The target is a DUF2007 domain-containing protein from Pseudomonadota.

Target sequence: MKIVYRAENIIDANLVKGALEIEGITAFVSGEYLTGAAGELPCWNLVAVMVADHDVERAAPIAGRIDLALREQRAQNDGLAGEALPA

Starting minibinder sequence: QESSIAKIIRKFIKDIKDMINRGDAIDAREIRYYVAIFKRLTKDNDEEARELISELEDLAARLQ

Every structure and every effect on binding described here is predicted by computation, and none has been measured.

Step 1 makes the change Y33R in helix 2 of the binder, where the tyrosine lies against the target's Q73 and R74 and hydrogen bonds to the backbone of L70. The variant comes out behind the starting design in the prediction. It cannot be placed reliably on the target, so its contacts are unknown. Arginine gives up a flat ring and may bring a positive charge close to the target's R74, and either could be unfavorable. The starting design remains the current lead.

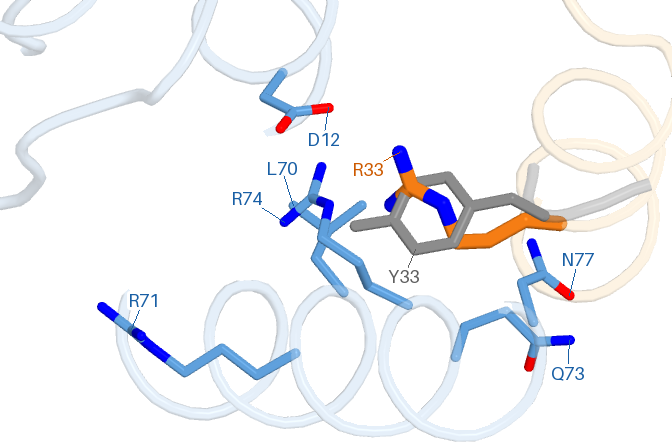
Y33R is shown with the old side chain in gray, the new one in orange and target residues, including L70, Q73 and R74, in blue. Only one of the repeated predictions is pictured each time, with dashes for its possible hydrogen bonds; a bond that most other predictions lack is treated as absent in the text.

Step 2 tries S4P near the beginning of binder helix 1, where the serine touches the target's I22. The modelled interaction gets weaker, and the change is dropped. Proline still touches I22, but on the binder's other helix R40 loses contact with the target's A69. Proline restricts the backbone and cannot donate a hydrogen bond, so it may alter how the binder sits.

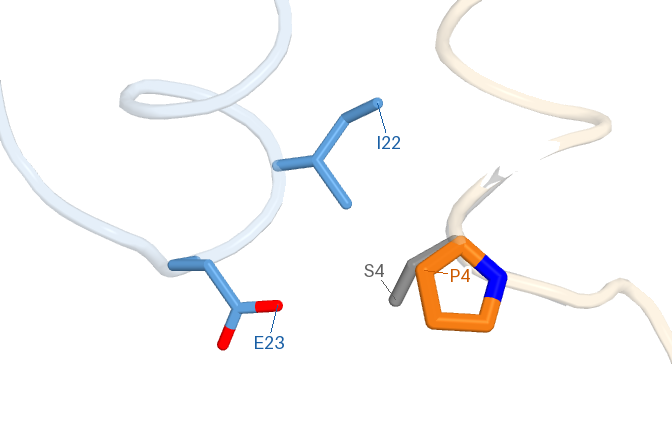
S4P is shown beside target residues I22 and E23, with the old binder superimposed on the new pose.

In step 3, R40Q replaces an arginine in binder helix 2 that rests on the target's A69 and hydrogen bonds to Q73. The prediction puts this variant behind the current lead, which is kept. No dependable binding arrangement emerges. Glutamine can also form hydrogen bonds, but it is shorter and uncharged, which suggests that the reach or charge of arginine matters near the target's acidic E72.

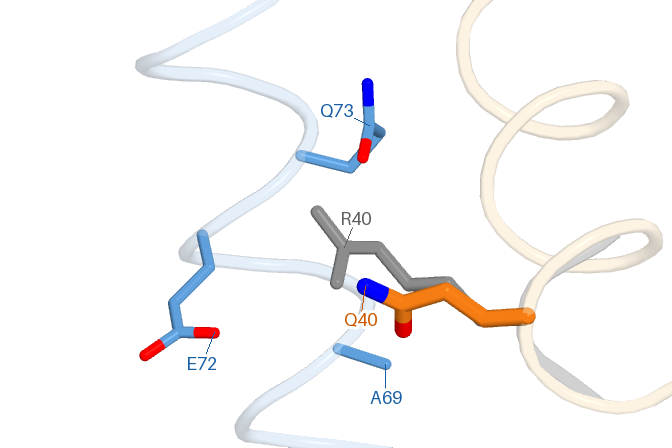
R40Q is shown near target residues A69, E72 and Q73, with the variant superimposed on the earlier pose.

Step 4 introduces L41Y at the next position of the binder, whose leucine contacts the target's I66. The modelled interaction becomes much weaker, so leucine stays. The variant's position on the target is uncertain. One plausible explanation is that a long, rigid ring with a polar tip does not fit the space that leucine fills.

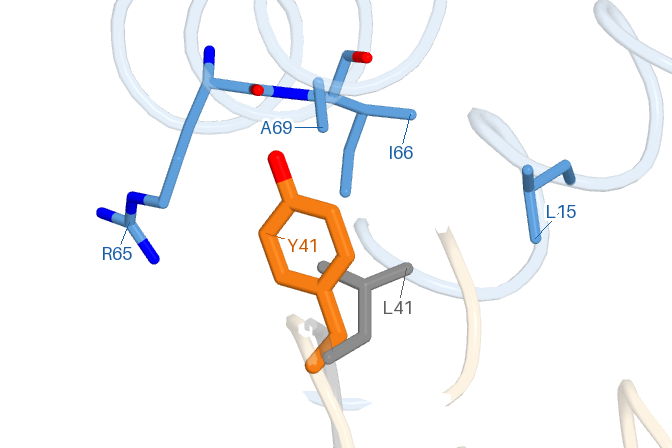
L41Y is shown among target residues L15, R65, I66 and A69, with the variant superimposed on the earlier pose.

Step 5 makes Y33F, removing the hydroxyl from the binder tyrosine that contacts the target's Q73 and R74 and hydrogen bonds to the L70 backbone. This design comes out far ahead in the prediction and becomes the current lead. Phenylalanine keeps the contacts with Q73 and R74, and it packs against L70 in place of the hydrogen bond. The ring seems to be the useful part of the residue. A hydroxyl must shed water to enter an interface, and here its hydrogen bond may not repay that cost.

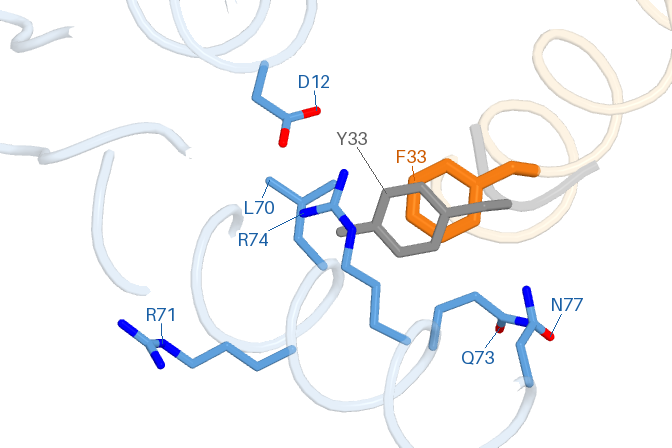
Y33F is shown with nearby target residues, including L70, Q73 and R74.

Step 6, now with F33 in place, tests K11M in binder helix 1, where the lysine lies over the target's G18. The variant falls behind in the prediction and is set aside. Methionine touches the same glycine, so the contacts do not explain the difference.

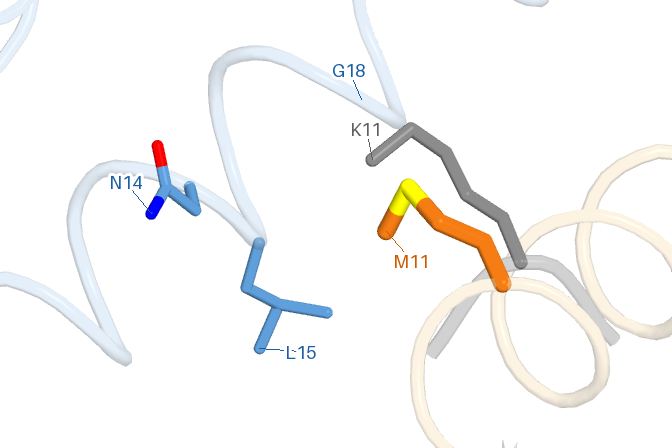
K11M is shown next to target residues N14, L15 and G18.

In step 7, F33L replaces the binder ring that sits against the target's L70, Q73 and R74. The modelled interaction weakens sharply, and phenylalanine is retained. Leucine reaches Q73 and R74 but not L70. Elsewhere, the binder's K11 leaves the target's G18, and its R40 no longer packs against E72 and Q73. Hydrophobic character alone appears insufficient at this position: the length and flat face of a ring probably help to seat the whole binder.

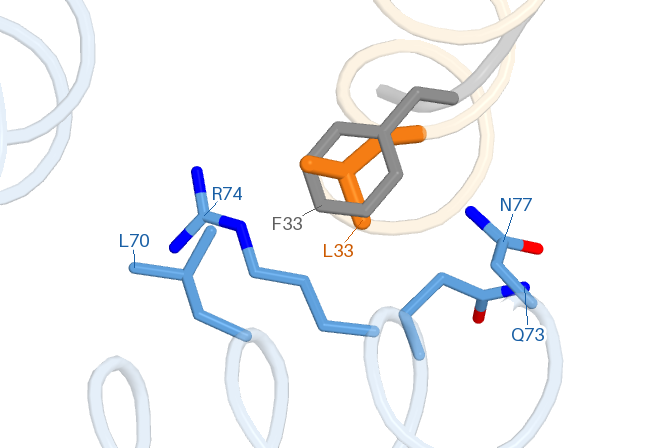
F33L is shown with target residues L70, Q73, R74 and N77.

Step 8 makes I8L in binder helix 1, where the isoleucine of the current lead contacts the target's A19 and I22. The prediction places the variant ahead, and it takes over as the current lead, carrying both L8 and F33. Leucine keeps those contacts and also reaches the target's L15 and G18. The two side chains are equal in size, but leucine branches farther from the backbone. That shape likely fits better in the shallow, nonpolar hollow where small G18 and A19 lie between larger neighbors.

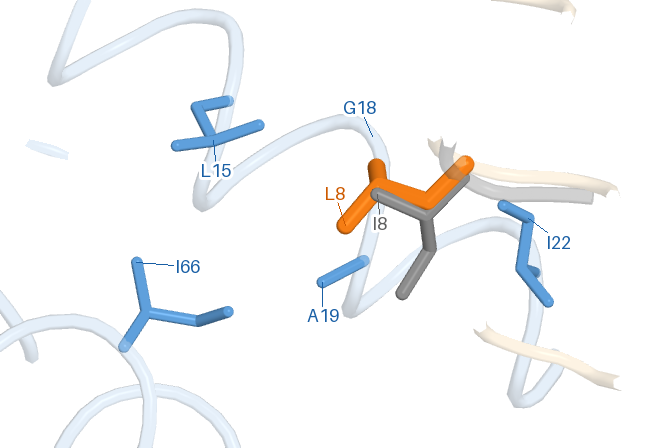
I8L is shown among target residues L15, G18, A19, I22 and I66.

Step 9 tries K7L at the adjacent binder position, where the lysine leans on the target's I22. The modelled interaction is essentially unchanged, and the current lead stands. Leucine makes the same contact. The hydrocarbon stem of lysine may already supply all the nonpolar surface that this spot can use.

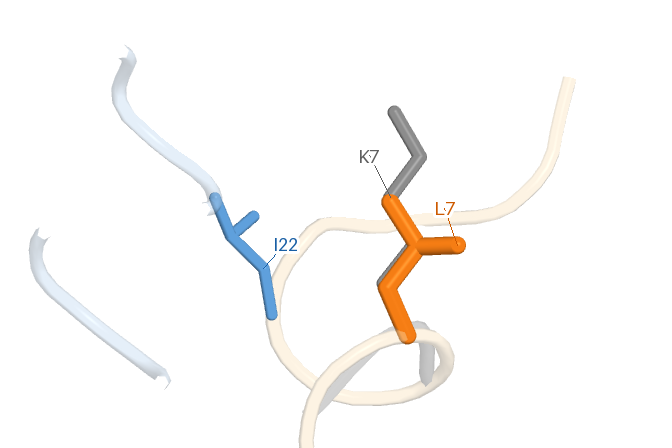
K7L is shown beside target residue I22.

Step 10 replaces the same binder lysine, still against the target's I22, through K7Y. The variant comes out far behind in the prediction and is not carried forward. Tyrosine also touches I22, but the surrounding contacts shift. The binder's S4 trades its hydrogen bond to the target's E23 for contact with I22, its L8 loses the target's A19, and its R40 loses A69. Since leucine is tolerated here, the bulky ring is a likelier cause than the loss of charge, perhaps because it nudges helix 1 out of place.

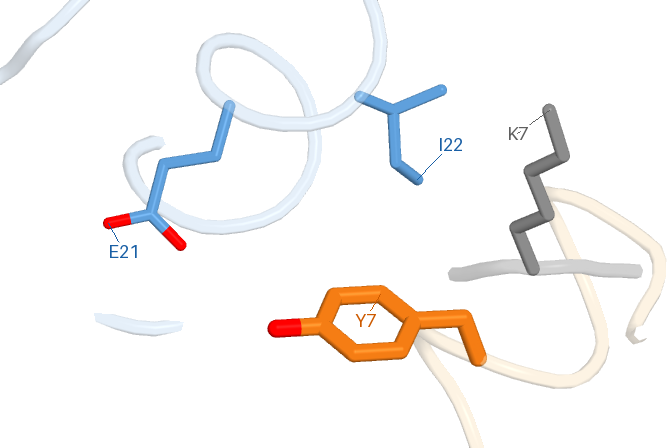
K7Y is shown with target residues E21 and I22.

In step 11, S4K changes the binder serine that, in the current lead, hydrogen bonds to the target's E23. The two designs come out about level in the prediction, so serine stays. Lysine forms a salt bridge with E23 and lies against both I22 and E23. A charge pair near the end of a helix is probably exposed to water, and it may offer little more than the hydrogen bond it replaces.

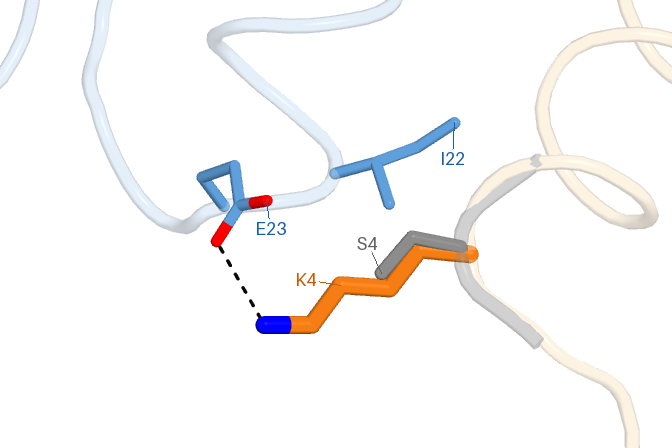
S4K is shown with target residues I22 and E23.

Step 12 makes I37N in binder helix 2, where the isoleucine nestles against the target's A69, L70 and Q73. The modelled interaction gets far weaker, and the change is discarded. Asparagine still touches A69 and L70 and adds a hydrogen bond to the L70 backbone, but it loses Q73. The binder's Y34 also comes into contact with L70. These additions apparently cannot make up for putting a polar amide on a largely nonpolar patch.

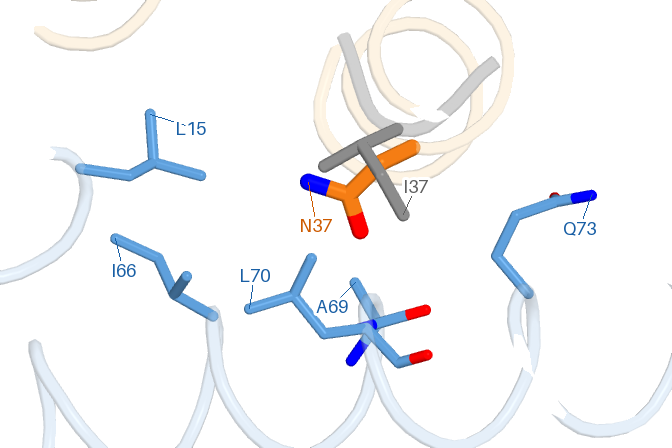
I37N is shown among target residues L15, I66, A69, L70 and Q73.

Step 13 tries I37Q, placing a longer amide at the binder position that meets the target's A69, L70 and Q73. This variant trails the current lead by a wide margin in the prediction, so isoleucine is kept. No trustworthy arrangement of the complex is found. With both amides faring poorly, polarity seems a likelier problem than length.

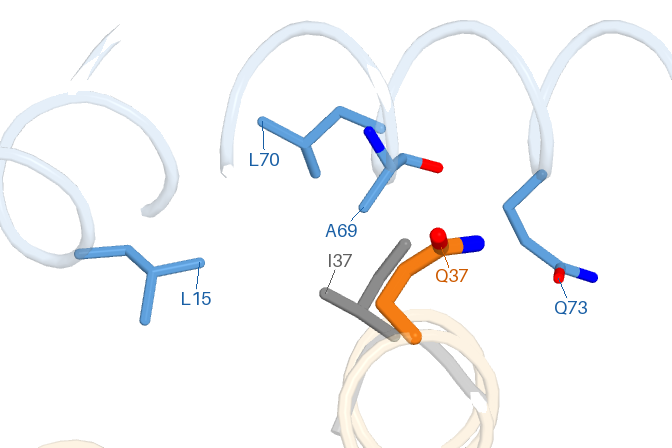
I37Q is shown near target residues L15, A69, L70 and Q73, with the variant superimposed on the earlier pose.

Step 14 introduces L8D, replacing the binder leucine that spans the target's L15, G18, A19 and I22. A much weaker modelled interaction results, and the current lead holds. Aspartate touches only L15, and the neighboring binder residues let go as well: S4 of the target's E23, K7 of I22 and K11 of G18. A short, charged side chain is poorly suited to a nonpolar hollow, and this part of helix 1 appears to pull away.

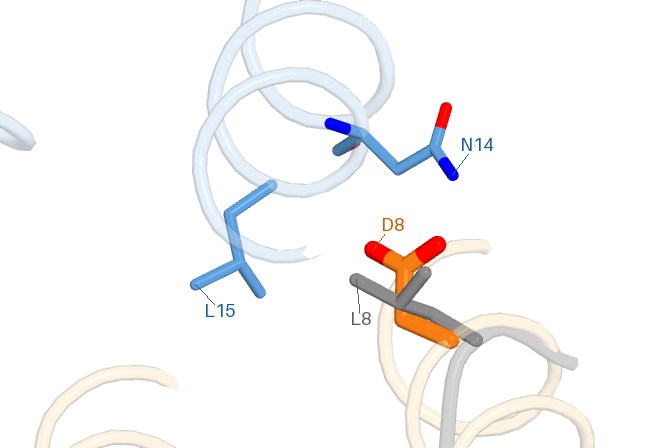
L8D is shown near target residues N14 and L15, with the old binder superimposed on the new pose.

In step 15, L8K puts a positive charge in place of the same binder leucine over the target's L15, G18, A19 and I22. The variant lands far behind in the prediction and is dropped. Where it would sit on the target is unclear. Together with the aspartate result, this suggests that the hollow disfavors a charge of either sign.

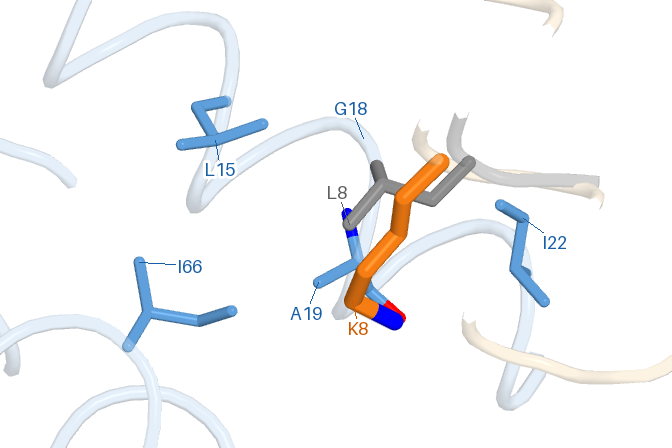
L8K is shown among target residues L15, G18, A19, I22 and I66, with the variant superimposed on the earlier pose.

Step 16 makes A36D in binder helix 2, where the alanine touches the target's Q73. The modelled interaction is neither clearly stronger nor weaker, and alanine is retained. Aspartate keeps the contact with Q73. This position probably lies at the rim of the interface, where a charge can stay in water.

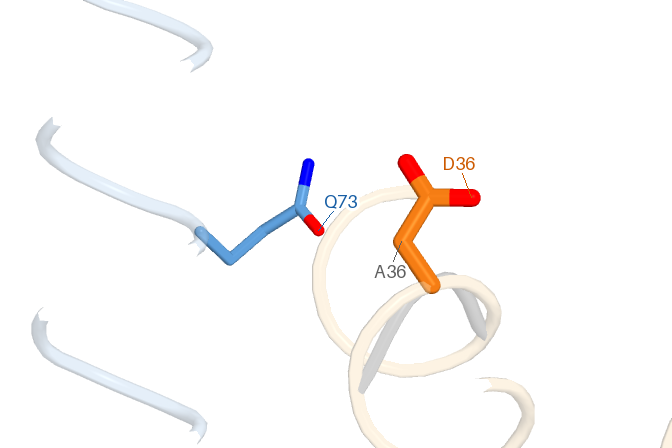
A36D is shown beside target residue Q73.

The best design overall is the one from step 8, which combines Y33F and I8L. It comes out far ahead of the starting design in the prediction, and its interface is modelled with confidence.

Final minibinder sequence: QESSIAKLIRKFIKDIKDMINRGDAIDAREIRFYVAIFKRLTKDNDEEARELISELEDLAARLQ

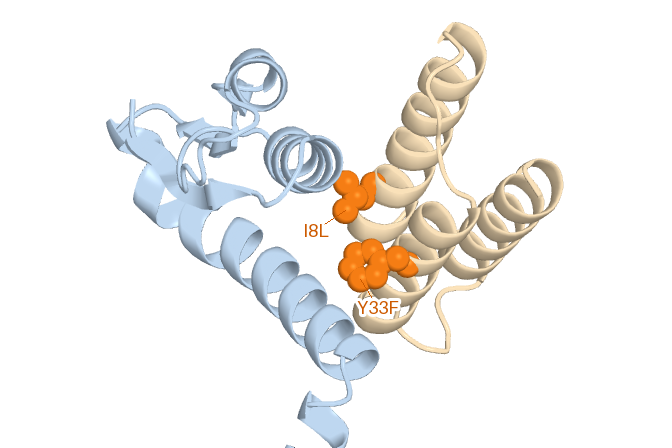
The final complex is shown with the target in pale blue, the binder in pale orange and the changed side chains, L8 and F33, as orange spheres.

Against this target, the predictions favor well-fitted nonpolar side chains on both binder helices. Binder position 8 does best with leucine over the target's L15, G18, A19 and I22. Position 33 prefers phenylalanine against L70, Q73 and R74, and position 37 prefers isoleucine to either amide against A69, L70 and Q73. Leucine is favored over tyrosine at 41, and lysine over methionine at 11. Arginine is favored over glutamine at 40, where in the final model it forms a salt bridge with the target's E72 and hydrogen bonds to Q73 and Q76. The binder's F12, Y34 and F38 cover the target's I11 and L15, with Y34 hydrogen bonding to D12, although their importance is untested.

The predictions tolerate lysine at binder position 4, leucine at 7 and aspartate at 36, without a clear gain from any of them. They disfavor charge at 8, arginine or leucine at 33, polar amides at 37, tyrosine at 7 or 41, and proline at 4. Across these steps, the predicted gains come from closer nonpolar fit, while a new hydrogen bond or salt bridge does not by itself put a design ahead.